Designing a minibinder against PTS glucose/sucrose transporter subunit IIB

The target is PTS glucose/sucrose transporter subunit IIB from Faecalibacillus faecis.

Target sequence: MLILRYDLMTPGREKIQPKEEKTKAFTYDDMSIELLDALGGKTNVLCVDHCITRLRVEVKNISIIDKQALSNMNFSHIVETSGHEIQIIIGTEVQFIAEILNEILM

Starting binder sequence: SNRLTKEEILKKLDEALKKVKNLDEARKEVKRILKEDAGFDDEQADQFFEDIVIIAENKEPKTEKELIALIAEMAQEYLKDFL

Predicted starting complex, target first:
Amino acid sequence: MLILRYDLMTPGREKIQPKEEKTKAFTYDDMSIELLDALGGKTNVLCVDHCITRLRVEVKNISIIDKQALSNMNFSHIVETSGHEIQIIIGTEVQFIAEILNEILM
Amino acid sequence: SNRLTKEEILKKLDEALKKVKNLDEARKEVKRILKEDAGFDDEQADQFFEDIVIIAENKEPKTEKELIALIAEMAQEYLKDFL
């Protein structure tokens, strides 16, 4: 039962196959897309930032966020929302998620 | 000190959490290891521990011992990619 699930980088030209298994297709990109959809899509997300484990998202309309979908994701846990900001615990991988979301939002 | 590997830090956390008897001791040990060996400052260590408790409590442990066991498991899972 050894570790090393992801290849770390985006797919494409890179080789991989460390000594563990190739992973399924699930990636930080897939996680980011799920999060974005639950946050109301690109048109609802104004700003994305992060701390060490938390994603901090400013949204246009807090009432359209699908909190149930966020709660059902294994990798995300909602922390109290306030005004137009929602904080979500992702874990120490949060920097990669925030990076992808910011690329999408550009 | 700075020679601890990822595996050594994770092992140190696991061993320390097996010896604690309550949540307060768990908090102190996790914060200590994160600050001494993983480069966290005090507030980062606090936030990480608080977040792990939130995640562990969402799994609805029935006792403090079960909560601490879940904290140990979640700390391993959530820290390994950071280190």

All structures and binding effects described here are computed, and none has been measured.

What does I55V, in the binder's third helix, do? It is predicted to bind far better. The starting design has no reliable placement on the target, whereas the mutant docks with V55 against the target's strand residues H77 and I89. Valine is one carbon smaller than isoleucine, which suggests a nonpolar site with little spare room. This becomes the parent sequence, on which further mutations build.

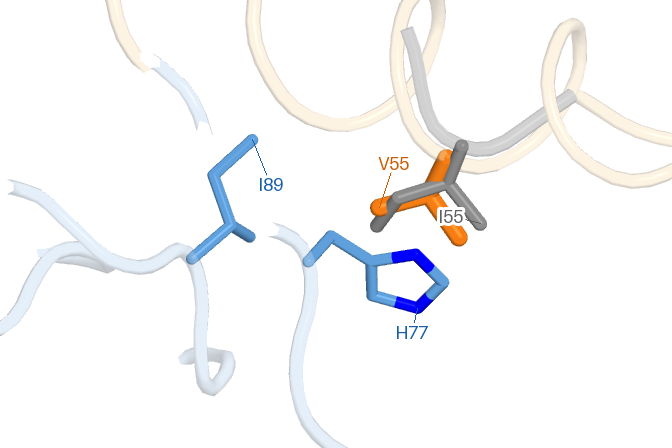
I55V beside target H77 and I89, with the old side chain in gray, the new one in orange and target residues in blue. Only one of the repeated predictions is pictured each time, with dashes for its possible hydrogen bonds; the description keeps to bonds found in a majority of the models.

How does A69G in the fourth helix compare? The mutation is predicted to be neutral. Neither alanine nor glycine makes steady contact with the target here, so the lost methyl group probably matters little to the interface. The parent sequence keeps A69.

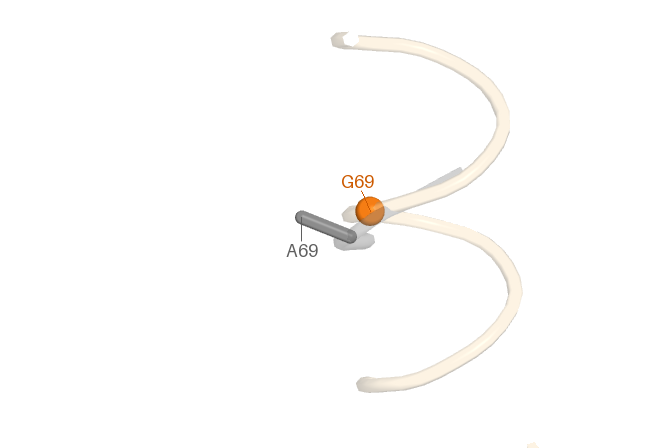
A69G, with no target residue near enough to draw.

What happens with N58V in the third helix? The predicted effect is strongly negative, and N58 stays. Asparagine hydrogen-bonds to target H77, and with valine the binder loses its defined placement. Valine has no polar group and branches close to the backbone, so either its chemistry or its shape could be responsible.

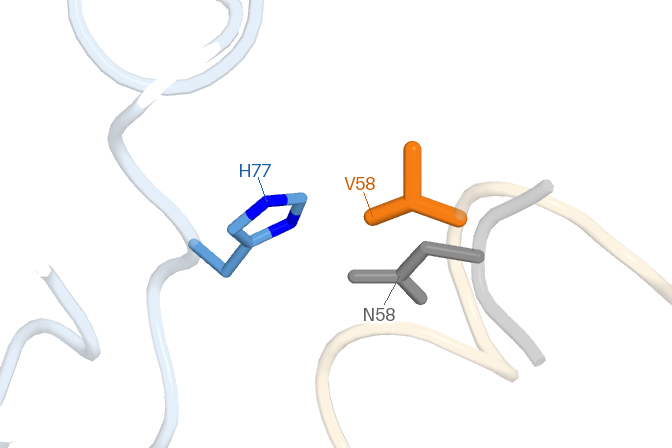
N58V laid onto the earlier design's pose, with target H77.

And D51N, in the same helix? This variant is expected to be a far weaker binder. D51 hydrogen-bonds to target T53, forms a salt bridge with target R54, and lies against both of them and I89. Asparagine has nearly the same shape but no charge, and the mutant has no reliable docking position. The negative charge therefore seems central, and D51 is retained.

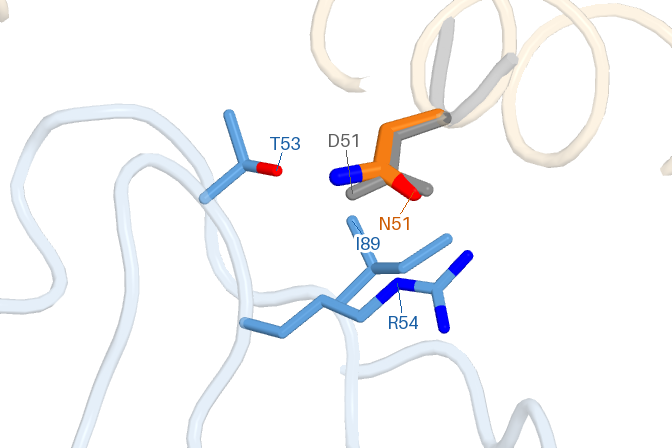
D51N laid onto the earlier design's pose, with target T53, R54 and I89.

Does K80R in the fourth helix make a difference? Predicted binding is about the same. Both side chains are long and positive, and neither engages the target consistently, so K80 remains.

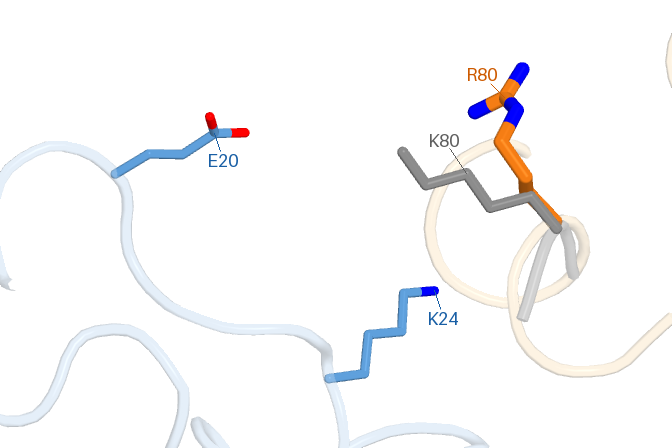
K80R with target E20 and K24.

What about F82N, near the end of that helix? It is predicted to bind far worse and is dropped. F82 rests against T92 in a target loop. Asparagine hydrogen-bonds to T92 and touches both it and target E93, while binder Q47 gains contact with target I52. However, binder E50 loses its salt bridge to target R54, N58 its hydrogen bond to target H77, and Y78 its contact with target T53. The aromatic ring may help seat the whole interface in a way that a new hydrogen bond cannot replace.

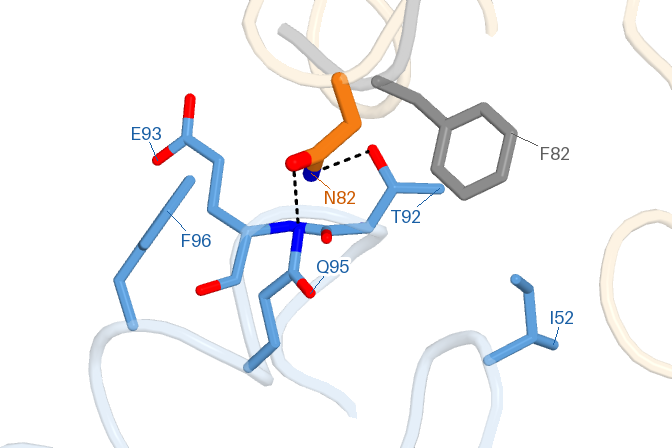
F82N with target I52, T92, E93, Q95 and F96.

How does E50G in the third helix fare? It is predicted to be deleterious, so E50 is kept. Glutamate forms a salt bridge with target R54, while glycine has no lasting contact. The cost could come from leaving that arginine with no side chain to meet here, or from glycine's tendency to loosen a helix.

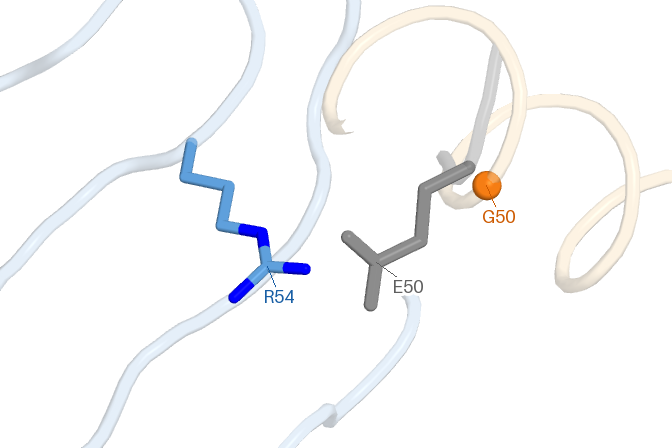
E50G with target R54.

What follows from Y78W in the fourth helix? The mutant is expected to be a stronger binder. Like tyrosine, tryptophan lies against target T53, I89 and G91 and hydrogen-bonds to T92 through a backbone group. Its larger ring system plausibly covers this patch more fully. Binder Q47 also gains contacts with target I52 and R54. N58 loses its hydrogen bond to target H77, so that bond alone probably does not explain the N58V result. Y78W joins I55V in the parent sequence.

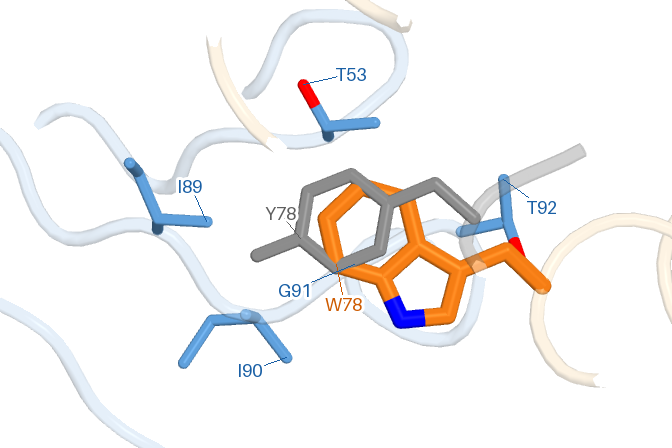
Y78W with target T53, I89, I90, G91 and T92.

What is the effect of D81N, a helical turn further along? The predicted effect is positive. Aspartate forms a salt bridge with target K24. Asparagine instead hydrogen-bonds to both K24 and target E93, and rests against E93. A neutral amide can donate and accept hydrogen bonds, which probably suits these oppositely charged residues better than a carboxylate that would repel one of them. D81N is carried forward.

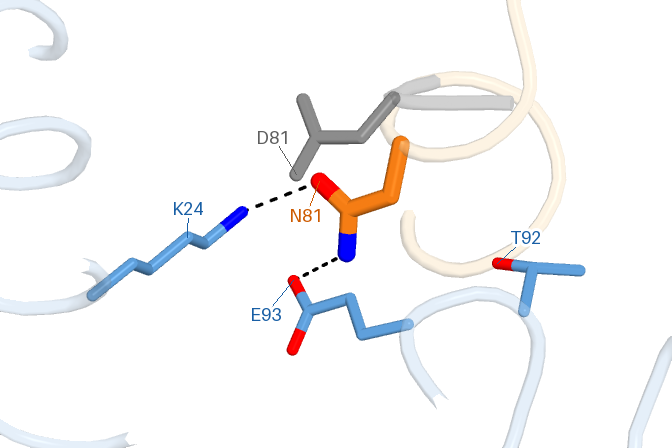
D81N with target K24, T92 and E93.

Does Q76L, also in the fourth helix, matter? It is predicted to be neutral and is not adopted. Neither the polar nor the nonpolar side chain holds a contact with the target. Binder Q44 loses touch with target I52, at no evident cost.

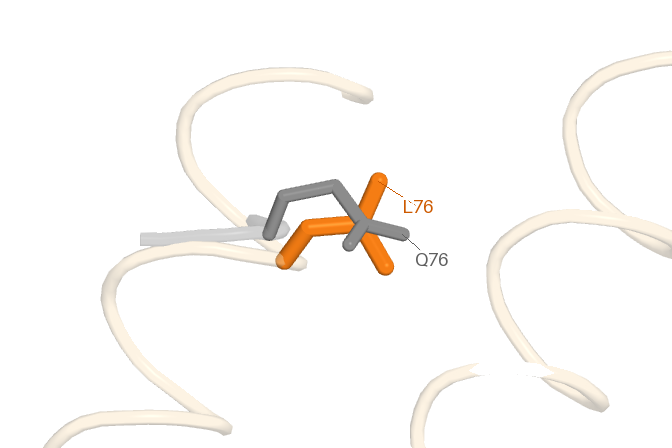
Q76L, with no target residue within drawing range.

And E73D, nearby? Predicted binding is essentially unchanged. This step shortens an acidic side chain that has no steady partner on the target in either form. Binder Q47 loses its contact with target R54, apparently a dispensable one. E73 stays.

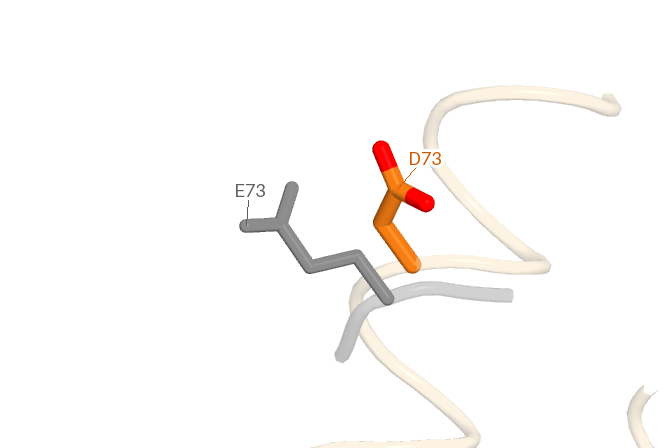
E73D, with no target residue close enough to show.

What does V55R do in the third helix? It is predicted to bind far worse. In the parent sequence V55 sits against target H77, and with arginine no dependable complex emerges. A long, charged side chain is probably hard to fit where even isoleucine seems too large. The mutation is discarded.

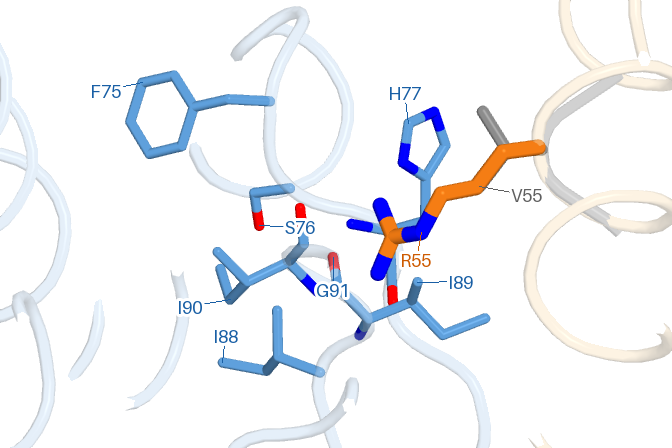
V55R laid onto the earlier design's pose, with target F75, S76, H77, I88, I89, I90 and G91.

What about V55S at the same position? This is expected to be a weaker binder. Serine gives up valine's contact with target H77 and only grazes target I89. Taken with isoleucine and arginine, this suggests that the site needs a compact side chain that still offers nonpolar surface. V55 remains.

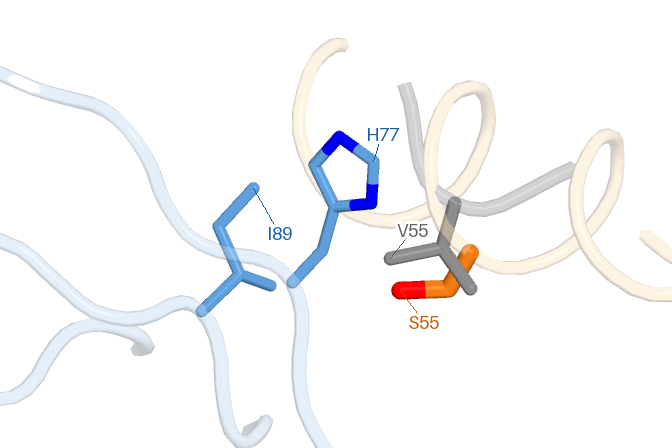
V55S with target H77 and I89.

How does F40L, in a binder loop, affect things? The predicted effect is negligible. Leucine meets target I52 just as phenylalanine does, although binder Q44 loses its own contact with I52. Either hydrophobic side chain appears to serve, and the parent sequence keeps F40.

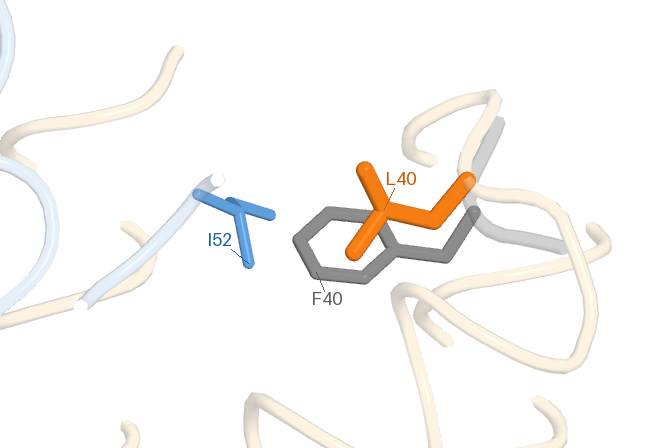
F40L with target I52.

What happens with E50Y in the third helix? It is predicted to bind about as well as the parent sequence and is not adopted. The salt bridge to target R54 gives way to a glancing contact from tyrosine, and binder Q47 gains contact with target C51. The bridge is thus replaceable, and glycine's penalty may reflect the absence of a side chain, or a looser helix, more than the missing charge.

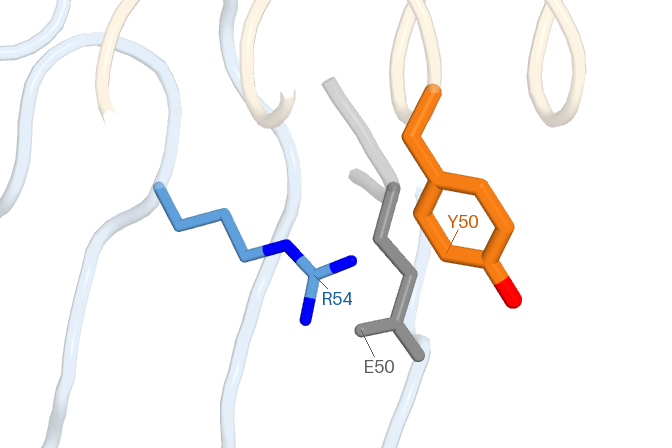
E50Y with target R54.

Where does W78T in the fourth helix lead? It is predicted to be strongly deleterious and is set aside. Threonine hydrogen-bonds to target T92 and touches target I52, but abandons tryptophan's contacts with target T53, I89 and G91, and the binder shifts. Binder F48 moves from target T92 to I52, I54 meets target H77, and E77 meets target T92. Binder Q44 loses target I52, and E50 loses its salt bridge to target R54. A small side chain seems unable to hold the original arrangement.

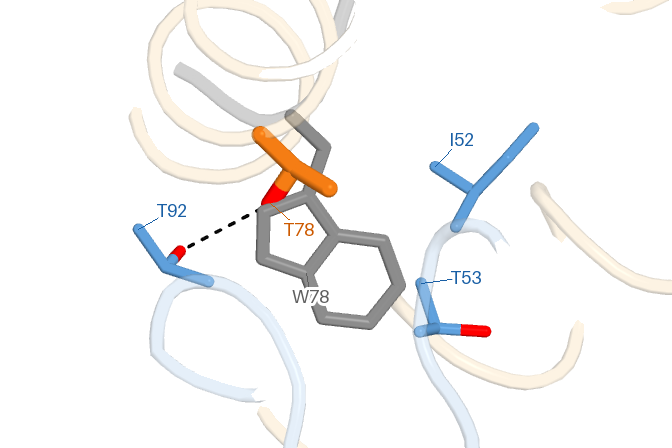
W78T with the old binder laid onto the new pose, showing target I52, T53 and T92.

What does Q47E in the third helix bring? The mutation is predicted to be neutral. Glutamine lies against target R54. Glutamate instead hydrogen-bonds to the backbone of target I52 and T53, makes a further hydrogen bond to T53, and touches I52. These bonds may merely repay the cost of drawing a charge out of water. Q47 is retained.

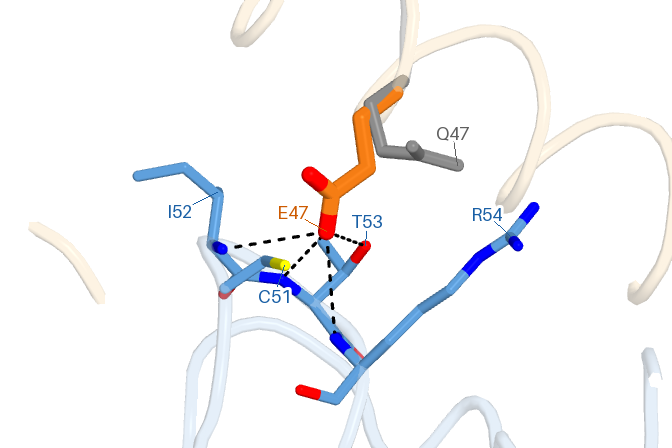
Q47E with target C51, I52, T53 and R54.

How does W78F in the fourth helix compare? It is expected to be a far weaker binder, and W78 stays. Phenylalanine keeps the contacts with target T53, I89 and G91 and the backbone hydrogen bond to T92, so the contacts do not explain the drop. Tyrosine and tryptophan both reach further and carry a polar group, and either feature might matter.

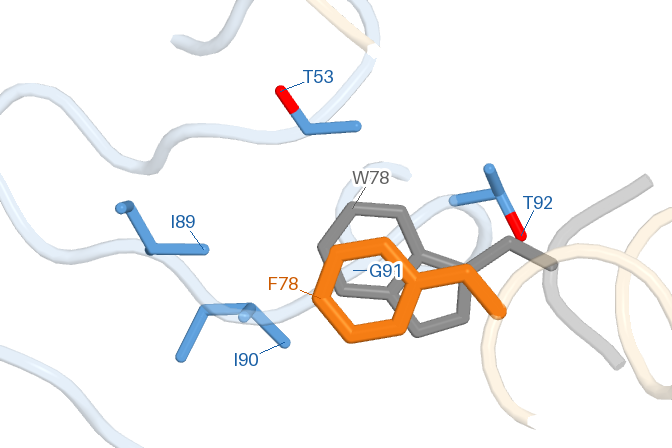
W78F with target T53, I89, I90, G91 and T92.

The best design overall carries I55V, Y78W and D81N. It has a confidently modelled interface and is predicted to bind far better than the starting design.

Final binder sequence: SNRLTKEEILKKLDEALKKVKNLDEARKEVKRILKEDAGFDDEQADQFFEDIVIVAENKEPKTEKELIALIAEMAQEWLKNFL

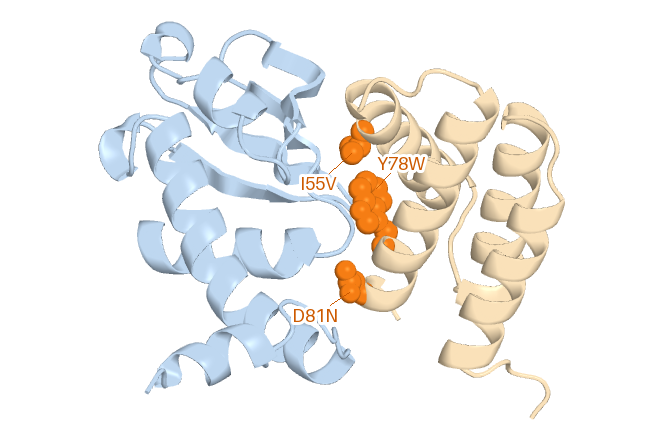
The final complex, with the target in pale blue, the binder in pale orange and side chains that differ from the start as orange spheres.

So what does this target want from a binder? The predictions favor an interface carried by the third and fourth helices. On the third, they favor a negative charge at binder position 51, facing target T53 and R54, a compact nonpolar valine at 55 beside target H77, and asparagine over valine at 58. On the fourth, they favor tryptophan at 78 across target T53, I89 and G91, a neutral amide at 81 for target K24 and E93, and phenylalanine at 82 against target T92.

Binder positions 40, 47 and 50 contact the target but allow some variety, and the substitutions tried at 69, 73, 76 and 80 make little predicted difference. The predictions argue against neutralizing D51, putting glycine at 50, using larger or polar side chains at 55, replacing W78 with phenylalanine or threonine, and trading the ring at 82 for a small polar group.